# Mutations in a nanobody designed against vitellogenin-6

Target, vitellogenin-6 (vit-6) from *Caenorhabditis elegans*, possibly a single domain: ANCVVKSTKINTFDQVAYRNQFTPCYSVLAKDCGSEKSEPRFVVLMKKINEKKEWKNVKVVYGENEIEMYKTEEGLICRVNGEEIEYQPESEIEKKQYNIIWLNKNTLKFDSDDVTVQFDGVNARIHLSALYRNQQCGLCGHYDNEKETEFYDAENQENTIPKFAKSYLYKDSKCN

Starting nanobody, numbered sequentially along the chain: QVQLVESGGGLVQPGGSLRLSCAASGFRFSSYAMSWVRQPPGKGLEWVSAISKSGDSTTYADSVEGRFTIIRDNDKKMVYLQMTSLKTEDTAVYYCARERYYDFETGTYAMDVEGQGTQVTVSS

The predicted pose of the binder on its target:
């Protein structure tokens, strides 16, 4: 299943389209919501970082790893646990739990068995394994083939689109 | 270097069956969705089928659904197309293609078609 995230529009895993505006605070696009007592296997976050250029920052938390992708004036940057990684040929990528693949100079892919994220600095495409059917939540919806529950918030309550989107703001020190 | 090598084509009668193979090398095969596309005589490429990177999701063009089955083996880095109930309009050169990226402007997928293809001819 695929979720396509553009600057002002999201098309969810269940093919429900709606308008959304990102802020300088992270929002949860997709998250492993299948286990109440264990850490999520993945969390995919997005925030706006430039108002005029529609530039975004995507963060993928995958196990104990934090992958950050964002655009700068000098091009697309990827950081793994705070350290910038350089472009390298796909055949030389050695990280086995996940892979970070440069599809071209302007497009990155985070690749794992659970979640795949394609990002070009502005837009994201998120692909989930069918194993996460009924086990995912976020702005990309619930992946349950039910359009009527697509906007249930993080507390699993039906809401208007603005309240649904606000429920997925990621809390940190600058974004209460 | 991305390499895709198609084989298994041939001449068959209508109603017959064929199994096409695609051997992949030079890239991390398990990280990419794969497709079959075909080029009928004197026409452009048309999409036939796609399979997700894990193989848990498949899709088919309306003209082949129910007759063709796409399969992958990530350990052997192979994609297959099992074709049954073949029709004369299935005559084409068949190529396997690697899905490269989603094009956000067009809403379509960019594909790598690198091989020579394999000819399938369906005639009486």
């Amino acid at each position: 299943a695929n979720c396509v995230v553009k600057s002002t529009k999201i098309n969810t895993f269940d093919q429900v389209a709606y308008r959304n505006q990102f802020t300088p605070c992270y929002s949860v696009l997709a998250k492993d919501c299948g286990s109440e007592k264990s850490e999520p296997r993945f969390v995919v976050l997005m925030k706006k970082i430039n108002e005029k250029k529609e530039w975004k920052n995507v963060k993928v938390v995958y196990g104990e790893n934090e992958i950050e992708m964002y655009k700068t004036e000098e091009g697309l940057i990827c950081r793994v646990n705070g350290e910038e990684i350089e472009y390298q040929p796909e055949s030389e990528i050695e990280k086995k739990q996940y892979n970070i693949i440069w599809l071209n100079k302007n497009t990155l892919k985070f690749d794992s068995d659970d979640v795949t994220v394609q990002f070009d600095g502005v837009n994201a495409r998120i692909h989930l394994s069918a194993l996460y059917r009924n086990q995912q939540c976020g702005l990309c919806g619930h992946y349950d083939n039910e359009k009527e529950t697509e906007f249930y918030d993080a507390e699993n309550q039906e809401n208007t689109i603005p309240k649904f989107a606000k429920s997925y703001l990621y809390k940190d020190s600058k974004c209460n | 270097q991305v390499q895709l090598v198609e084989s298994g084509g041939g001449l068959v009668q209508p109603g017959g069956s064929l199994r096409l193979s695609c051997a992949a090398s030079g890239f991390r095969f398990s990280s990419y969705a794969m497709s079959w596309v075909r080029q009928p005589p004197g026409k452009g490429l048309e999409w036939v089928s796609a399979i997700s990177k894990s193989g848990d999701s498949t899709t088919y063009a309306d003209s082949v659904e129910g007759r063709f089955t796409i399969i992958r083996d990530n350990d052997k880095k192979m994609v297959y197309l099992q074709m049954t109930s073949l029709k004369t309009e299935d005559t084409a050169v068949y190529y396997c293609a690697r899905e490269r990226y989603y094009d956000f402007e067009t809403g379509t997928y960019a594909m790598d078609v690198e091989g020579q293809g394999t000819q399938v001819t369906v005639s009486s």

All structures and effects on binding described here are computed predictions, not laboratory measurements.

## Round 1: Arg100Leu, Tyr101Gln and Phe104Ser

Binder Arg100 and Tyr101 only graze the target around Leu103 and Asn104. Binder Phe104 lies against target Val4, Asp120, Asn123, Ala124 and Arg125, and its backbone hydrogen-bonds to Lys6. The predicted outcome of the three mutations is a large loss of target engagement, so the starting design remains the running best.

The variant has no reliable pose. Replacing a well-packed ring with a small serine is a likely cause, although no mutation is isolated.

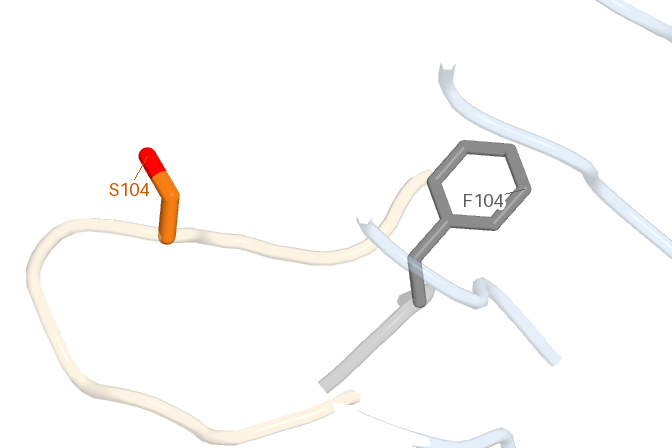
Phe104Ser, with the old binder overlaid on the new pose, the old side chain gray and the new one orange; target residues, blue in close-ups, are too distant to appear. Each close-up shows one of several predicted models, with close polar atoms joined by dashes; a bond that most other predictions lack is treated as absent in the text.

## Round 2: Tyr102Glu, Phe104Asn and Tyr109Glu

All three binder rings rest on target Arg125, and Tyr102 and Phe104 also share target Val4. In this variant, the binder's modelled hold on the target is far weaker, and the mutations are discarded.

Again, no dependable pose emerges. Glutamate might seem a natural partner for arginine, but charge apparently cannot replace the broad packing surface of this aromatic group.

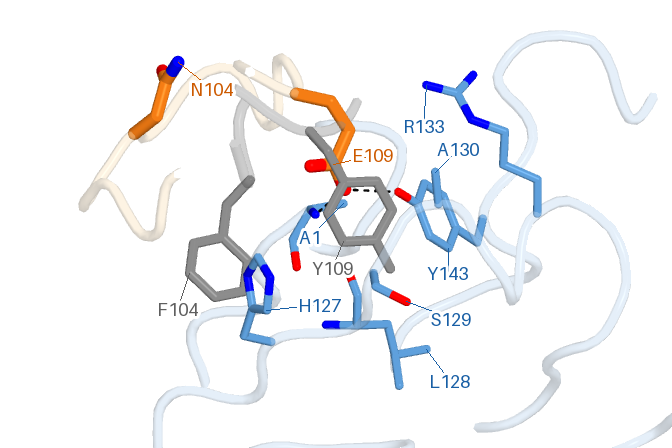
Phe104Asn and Tyr109Glu, with the old binder overlaid on the new pose, near target residues including His127, Leu128 and Arg133.

## Round 3: Ser31Asn, Ser35Asn and Ala50Gly

Binder Ser31 hydrogen-bonds to target Asp111 and, through its backbone, to Lys109. Binder Ser35 and Ala50 make no lasting target contact. The combined change is predicted to hurt binding severely, and the starting design stays.

The binder cannot be placed with confidence. Suspicion falls on Ser31Asn, the only mutation here that alters a direct contact.

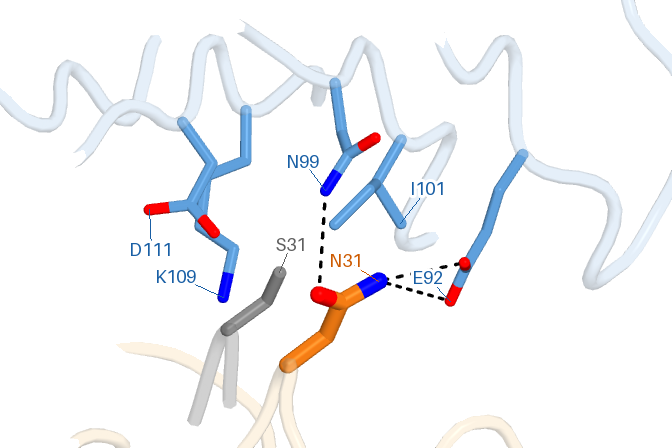
Ser31Asn with target Glu92, Asn99, Ile101, Lys109 and Asp111.

## Round 4: Arg28Thr, Ser30Arg, Ser35Asn, Ala50Gly and Ser57Asp

Binder Arg28 lies against target Glu90 and Asn99, with a backbone hydrogen bond to Glu90. The other four residues have no stable target partner. The mutated binder is predicted to outperform the running best, and all five mutations are carried forward.

Thr28 hydrogen-bonds to the target backbone at Ser91 and Ile93. Arg30 does so at Ile93 and Glu94 and leans on Lys95. Binder Gly26 gains a backbone hydrogen bond and Lys77 a salt bridge, both to target Glu92, while binder Asp56 loses its bond to target Ala130. Fuller engagement of the acidic loop around Glu92 probably explains the gain, though no single mutation can take the credit.

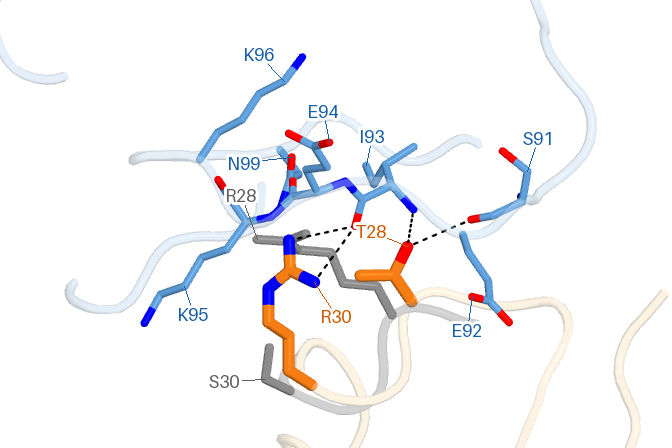
Arg28Thr and Ser30Arg with target Ser91 through Lys96 and Asn99.

## Round 5: Ser31Asn and Arg100Gln

Binder Ser31 still bonds to target Asp111 and Lys109, and Arg100 now hydrogen-bonds to the backbone of target Leu103. The pair is computed to be strongly unfavorable for binding and is dropped.

Gln100 preserves the Leu103 bond. Asn31 keeps the Lys109 bond and presses against target Ile101 and Asp111, but no longer hydrogen-bonds to Asp111. Binder Arg30 also loses its bond to target Ile93. Together with round 3, this suggests that a small hydroxyl suits position 31 better than a bulkier amide.

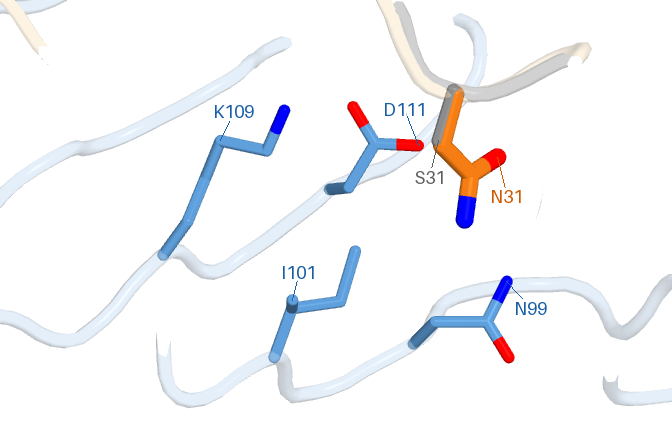
Ser31Asn with target Asn99, Ile101, Lys109 and Asp111.

## Round 6: Tyr109Trp

Binder Tyr109 rests on target Arg125 and hydrogen-bonds to Asn2. Versus the running best, the Tyr109Trp variant is predicted to be the stronger binder, and it is adopted.

Trp109 gives up the Asn2 bond but stays against Arg125, and binder Phe104 gains packing against target Gln118. The larger indole may offer arginine a better cation–π surface or help settle the nearby rings.

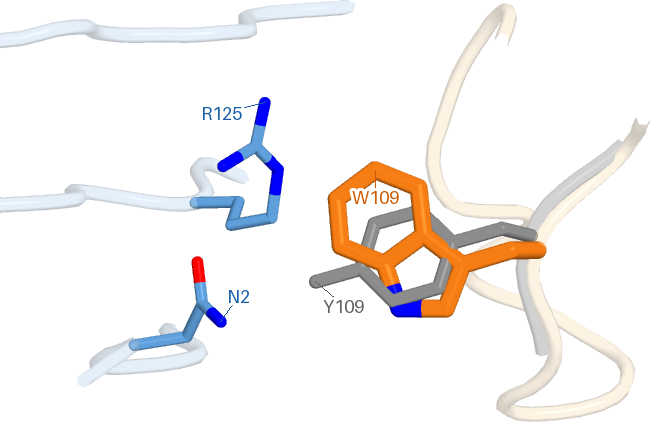
Tyr109Trp with target Asn2 and Arg125.

## Round 7: Asp57Ser, Arg100Trp and Trp109Tyr

Binder Asp57 has no regular target partner, Arg100 bonds to the backbone of target Leu103, and Trp109 covers target Arg125. The modelled outcome for target engagement is a loss, so the running best is retained.

The pose shifts, leaving Trp100 just brushing Leu103 and Tyr109 just brushing target Asn2 and Arg125. Binder Arg30 gains a salt bridge to target Glu94, but Gly26 and Thr28 lose their bonds to target Glu92 and Ser91, respectively. Bulk at position 100 may displace the binder, and removing Trp109 may contribute.

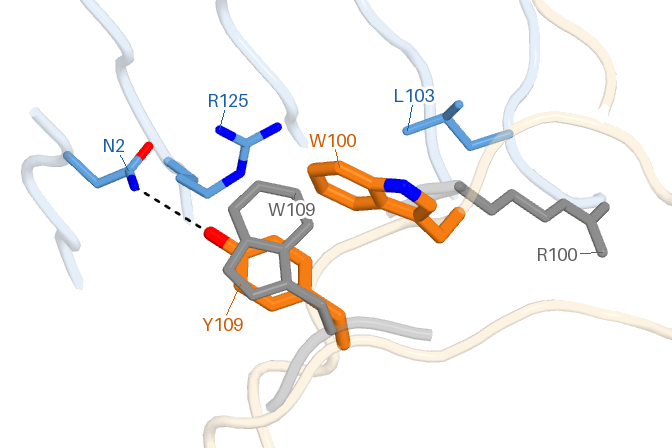
Trp109Tyr and Arg100Trp with target Asn2, Leu103 and Arg125.

## Round 8: Asp57Ser

This mutation removes a negative charge from a binder position with no persistent target contact. In the Asp57Ser variant, the binder's predicted hold is essentially unchanged, and Asp57 stays.

Ser57 likewise finds no partner, which probably explains the tolerance. A new backbone-to-backbone bond between binder Thr28 and target Ser91 brings no evident benefit.

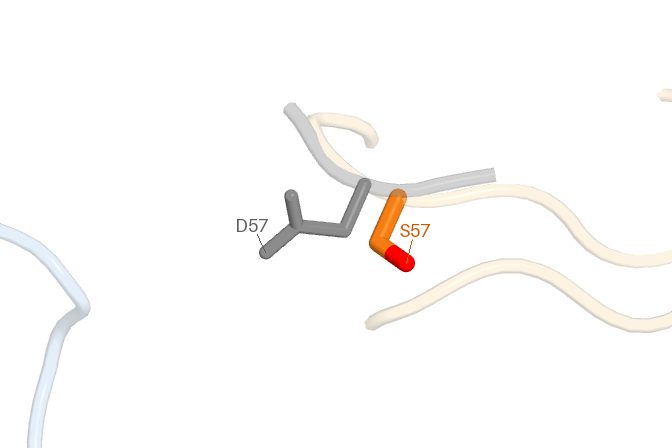
Asp57Ser, with no target residue near enough to be drawn.

## Round 9: Asp57Ser, Arg100Tyr and Trp109Tyr

The contacts involved are again binder Arg100 with target Leu103 and binder Trp109 with target Arg125, while Asp57 has none. The change is expected to hurt binding slightly and is not kept.

Tyr100 only skims Leu103. Tyr109 lies on Arg125 and regains its bond to target Asn2, while binder Phe104 loses its packing against target Gln118. Either this or the missing Leu103 hydrogen bond could account for the small decline.

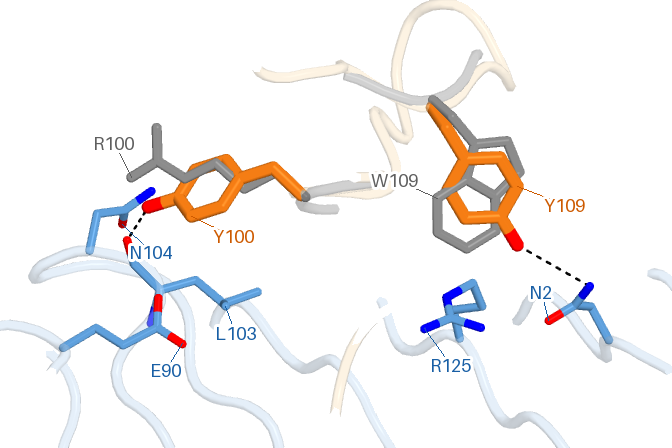
Trp109Tyr and Arg100Tyr with target Asn2, Glu90, Leu103, Asn104 and Arg125.

## Round 10: Arg100Lys and Trp109Tyr

Lysine conserves the charge of binder Arg100, the partner of target Leu103, while tyrosine replaces the indole lying on target Arg125. In the prediction, this binder performs much like the running best, which stays in place.

Lys100 loses the Leu103 bond, and Tyr109 both packs against and hydrogen-bonds to Arg125. Binder Phe104 again leaves target Gln118, and several loop contacts rearrange. Compared with rounds 7 and 9, the result hints that position 100 accepts a flexible cation better than a ring. It also suggests that the advantage of Trp109 depends on context.

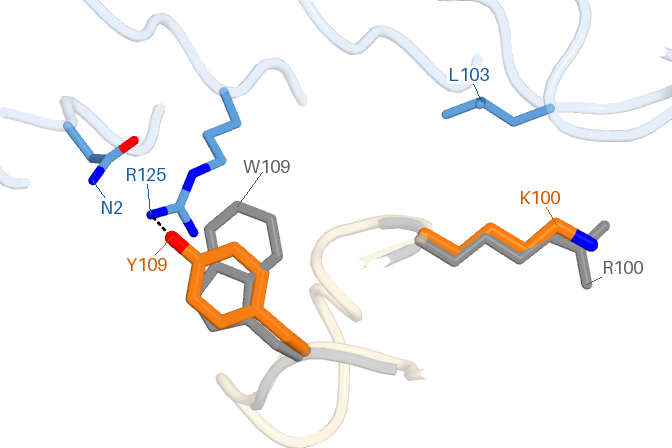
Trp109Tyr and Arg100Lys with target Asn2, Leu103 and Arg125.

## Round 11: Thr28Ile, Ala33Asp and Trp109Tyr

Binder Thr28 hydrogen-bonds to the target backbone at Ser91 and Ile93, Ala33 has no sustained contact, and Trp109 rests on target Arg125. The combination is computed to be favorable for binding and becomes the running best.

Ile28 trades those hydrogen bonds for packing against target Glu92, Ile93, Glu94, Asn99 and Ile101. Binder Arg30 gives up its Ile93 bond and Lys95 packing, gaining a salt bridge to Glu94 and a bond to the Lys95 backbone. Binder Phe27 loses its packing against target Glu90, Tyr109 remains on Arg125, and Asp33 finds no partner. A branched hydrophobic side chain fitting between loop and strand is the likeliest explanation, but Thr28Ile is not tested alone.

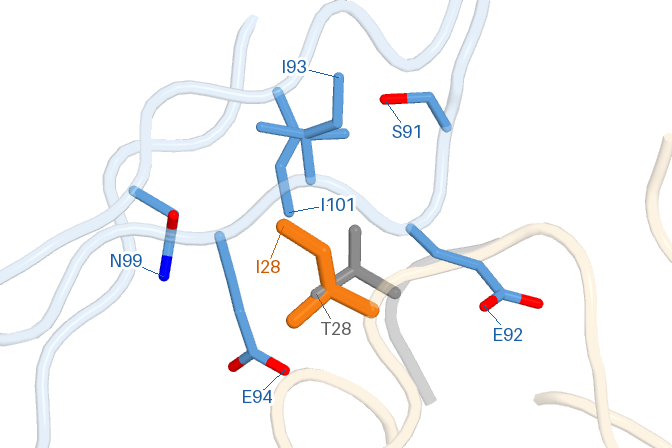
Thr28Ile with target Ser91 through Glu94, Asn99 and Ile101.

## Round 12: Phe27Arg, Asp57Ser and Arg100Lys

Binder Phe27 makes only glancing contact with target Glu90, Ser91 and Glu92. Asp57 has no partner, and Arg100 bonds to target Leu103. Versus the running best, this variant is predicted to be a much weaker binder and is set aside.

Arg27 forms a salt bridge with Glu90, and Lys100 scarcely reaches Leu103. Although new hydrogen bonds form nearby, binder Gly26 loses its bond to Glu92, and Ile28 leaves target Ile93 and Ile101. Because the other two mutations appeared in neutral variants, Arg27 is the probable cause, perhaps gaining its charge pair at the expense of hydrophobic packing.

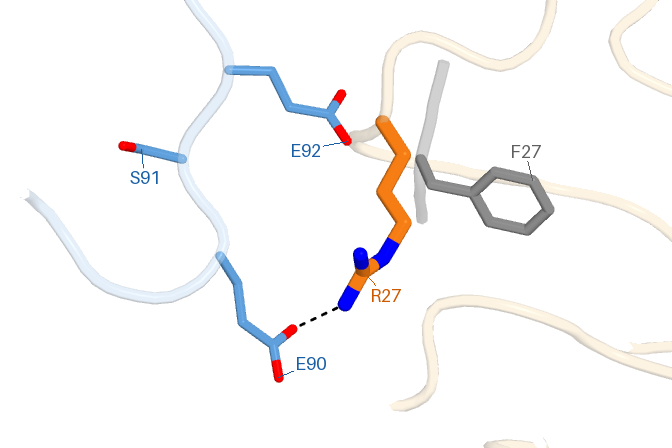
Phe27Arg with target Glu90, Ser91 and Glu92.

## Round 13: Gly26Tyr and Tyr32Leu

The backbone of binder Gly26 bonds to target Glu92, while Tyr32 hydrogen-bonds to target Glu90 and lies against Leu103. The computed outcome for target engagement is a large loss, and neither mutation is kept.

Tyr26 retains the backbone bond and adds packing against Glu90. Leu32 meets target Ile101 but makes neither of the tyrosine's contacts. Binder Ile28, Arg30 and Lys53 lose contacts with target Ile93, Lys95 and Thr116, respectively. Removing the phenol or restricting a flexible glycine position could each be responsible.

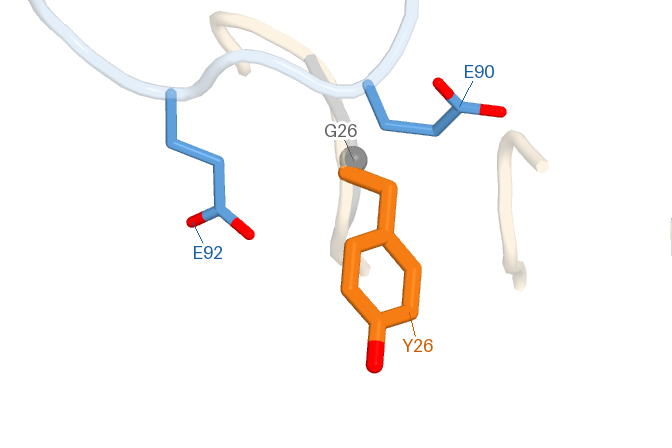
Gly26Tyr with target Glu90 and Glu92, the old binder overlaid on the new pose.

## Round 14: Asp57Ser and Arg100Lys

Binder Asp57 still lacks a target partner, and Arg100 bonds to the backbone of target Leu103. The change is predicted to be roughly neutral for binding, so the running best stands.

Ser57 makes no stable contact, Lys100 only grazes Leu103, and binder Tyr109 gains a hydrogen bond to target Asn2. The Leu103 bond thus appears dispensable here. This variant differs from that of round 12 only at position 27, which points to Phe27Arg as the source of that loss.

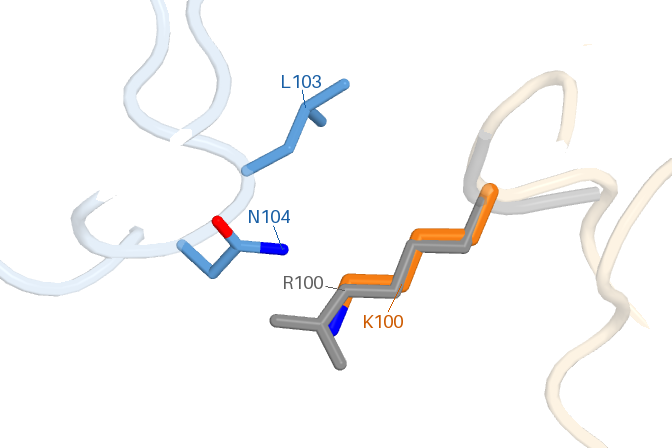
Arg100Lys with target Leu103 and Asn104.

## Arg28Ile, Ser30Arg, Ala33Asp, Ser35Asn, Ala50Gly and Ser57Asp together

The best design overall comes from round 11. It has a confidently modelled interface and is predicted to bind far better than the starting nanobody.

Final sequence: QVQLVESGGGLVQPGGSLRLSCAASGFIFRSYDMNWVRQPPGKGLEWVSGISKSGDDTTYADSVEGRFTIIRDNDKKMVYLQMTSLKTEDTAVYYCARERYYDFETGTYAMDVEGQGTQVTVSS

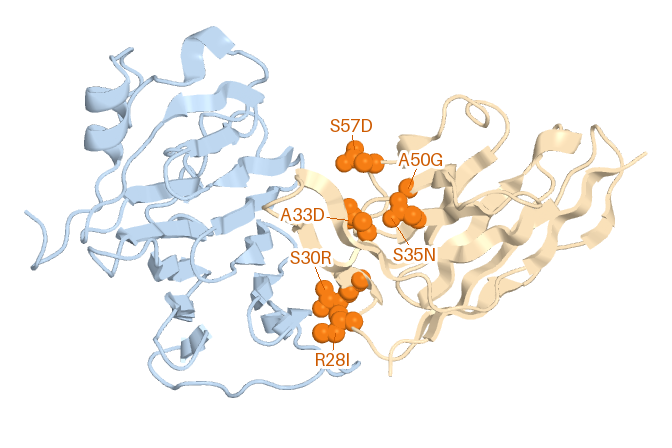
The whole final complex, with the target pale blue, the binder pale orange and side chains that differ from the start as orange spheres.

The predictions favor a binder that grips the target loop from Glu90 to Lys95 with both packing and complementary charge. Binder position 28 is well served by hydrophobic isoleucine, and position 30 by an arginine reaching target Glu94 and Asp113. Binder Lys77 and Arg98 pair with target Glu92 and Glu90, supported by hydrogen bonds from the Gly26 backbone and Tyr32.

Along the target's strands, the predictions favor a small hydroxyl at binder position 31 and lysine at 53, both meeting target Asp111. They also favor aromatic rings at 102, 104 and 109 around target Arg125 and Val4. Position 109 accepts tyrosine or tryptophan, 100 accepts arginine or lysine, and 57 accepts serine or aspartate.

Arginine at 27 is disfavored despite its salt bridge. On the less direct evidence of combined mutations, the predictions also argue against asparagine at 31, rings at 100, Gly26Tyr together with Tyr32Leu, and small polar or acidic replacements within the aromatic group.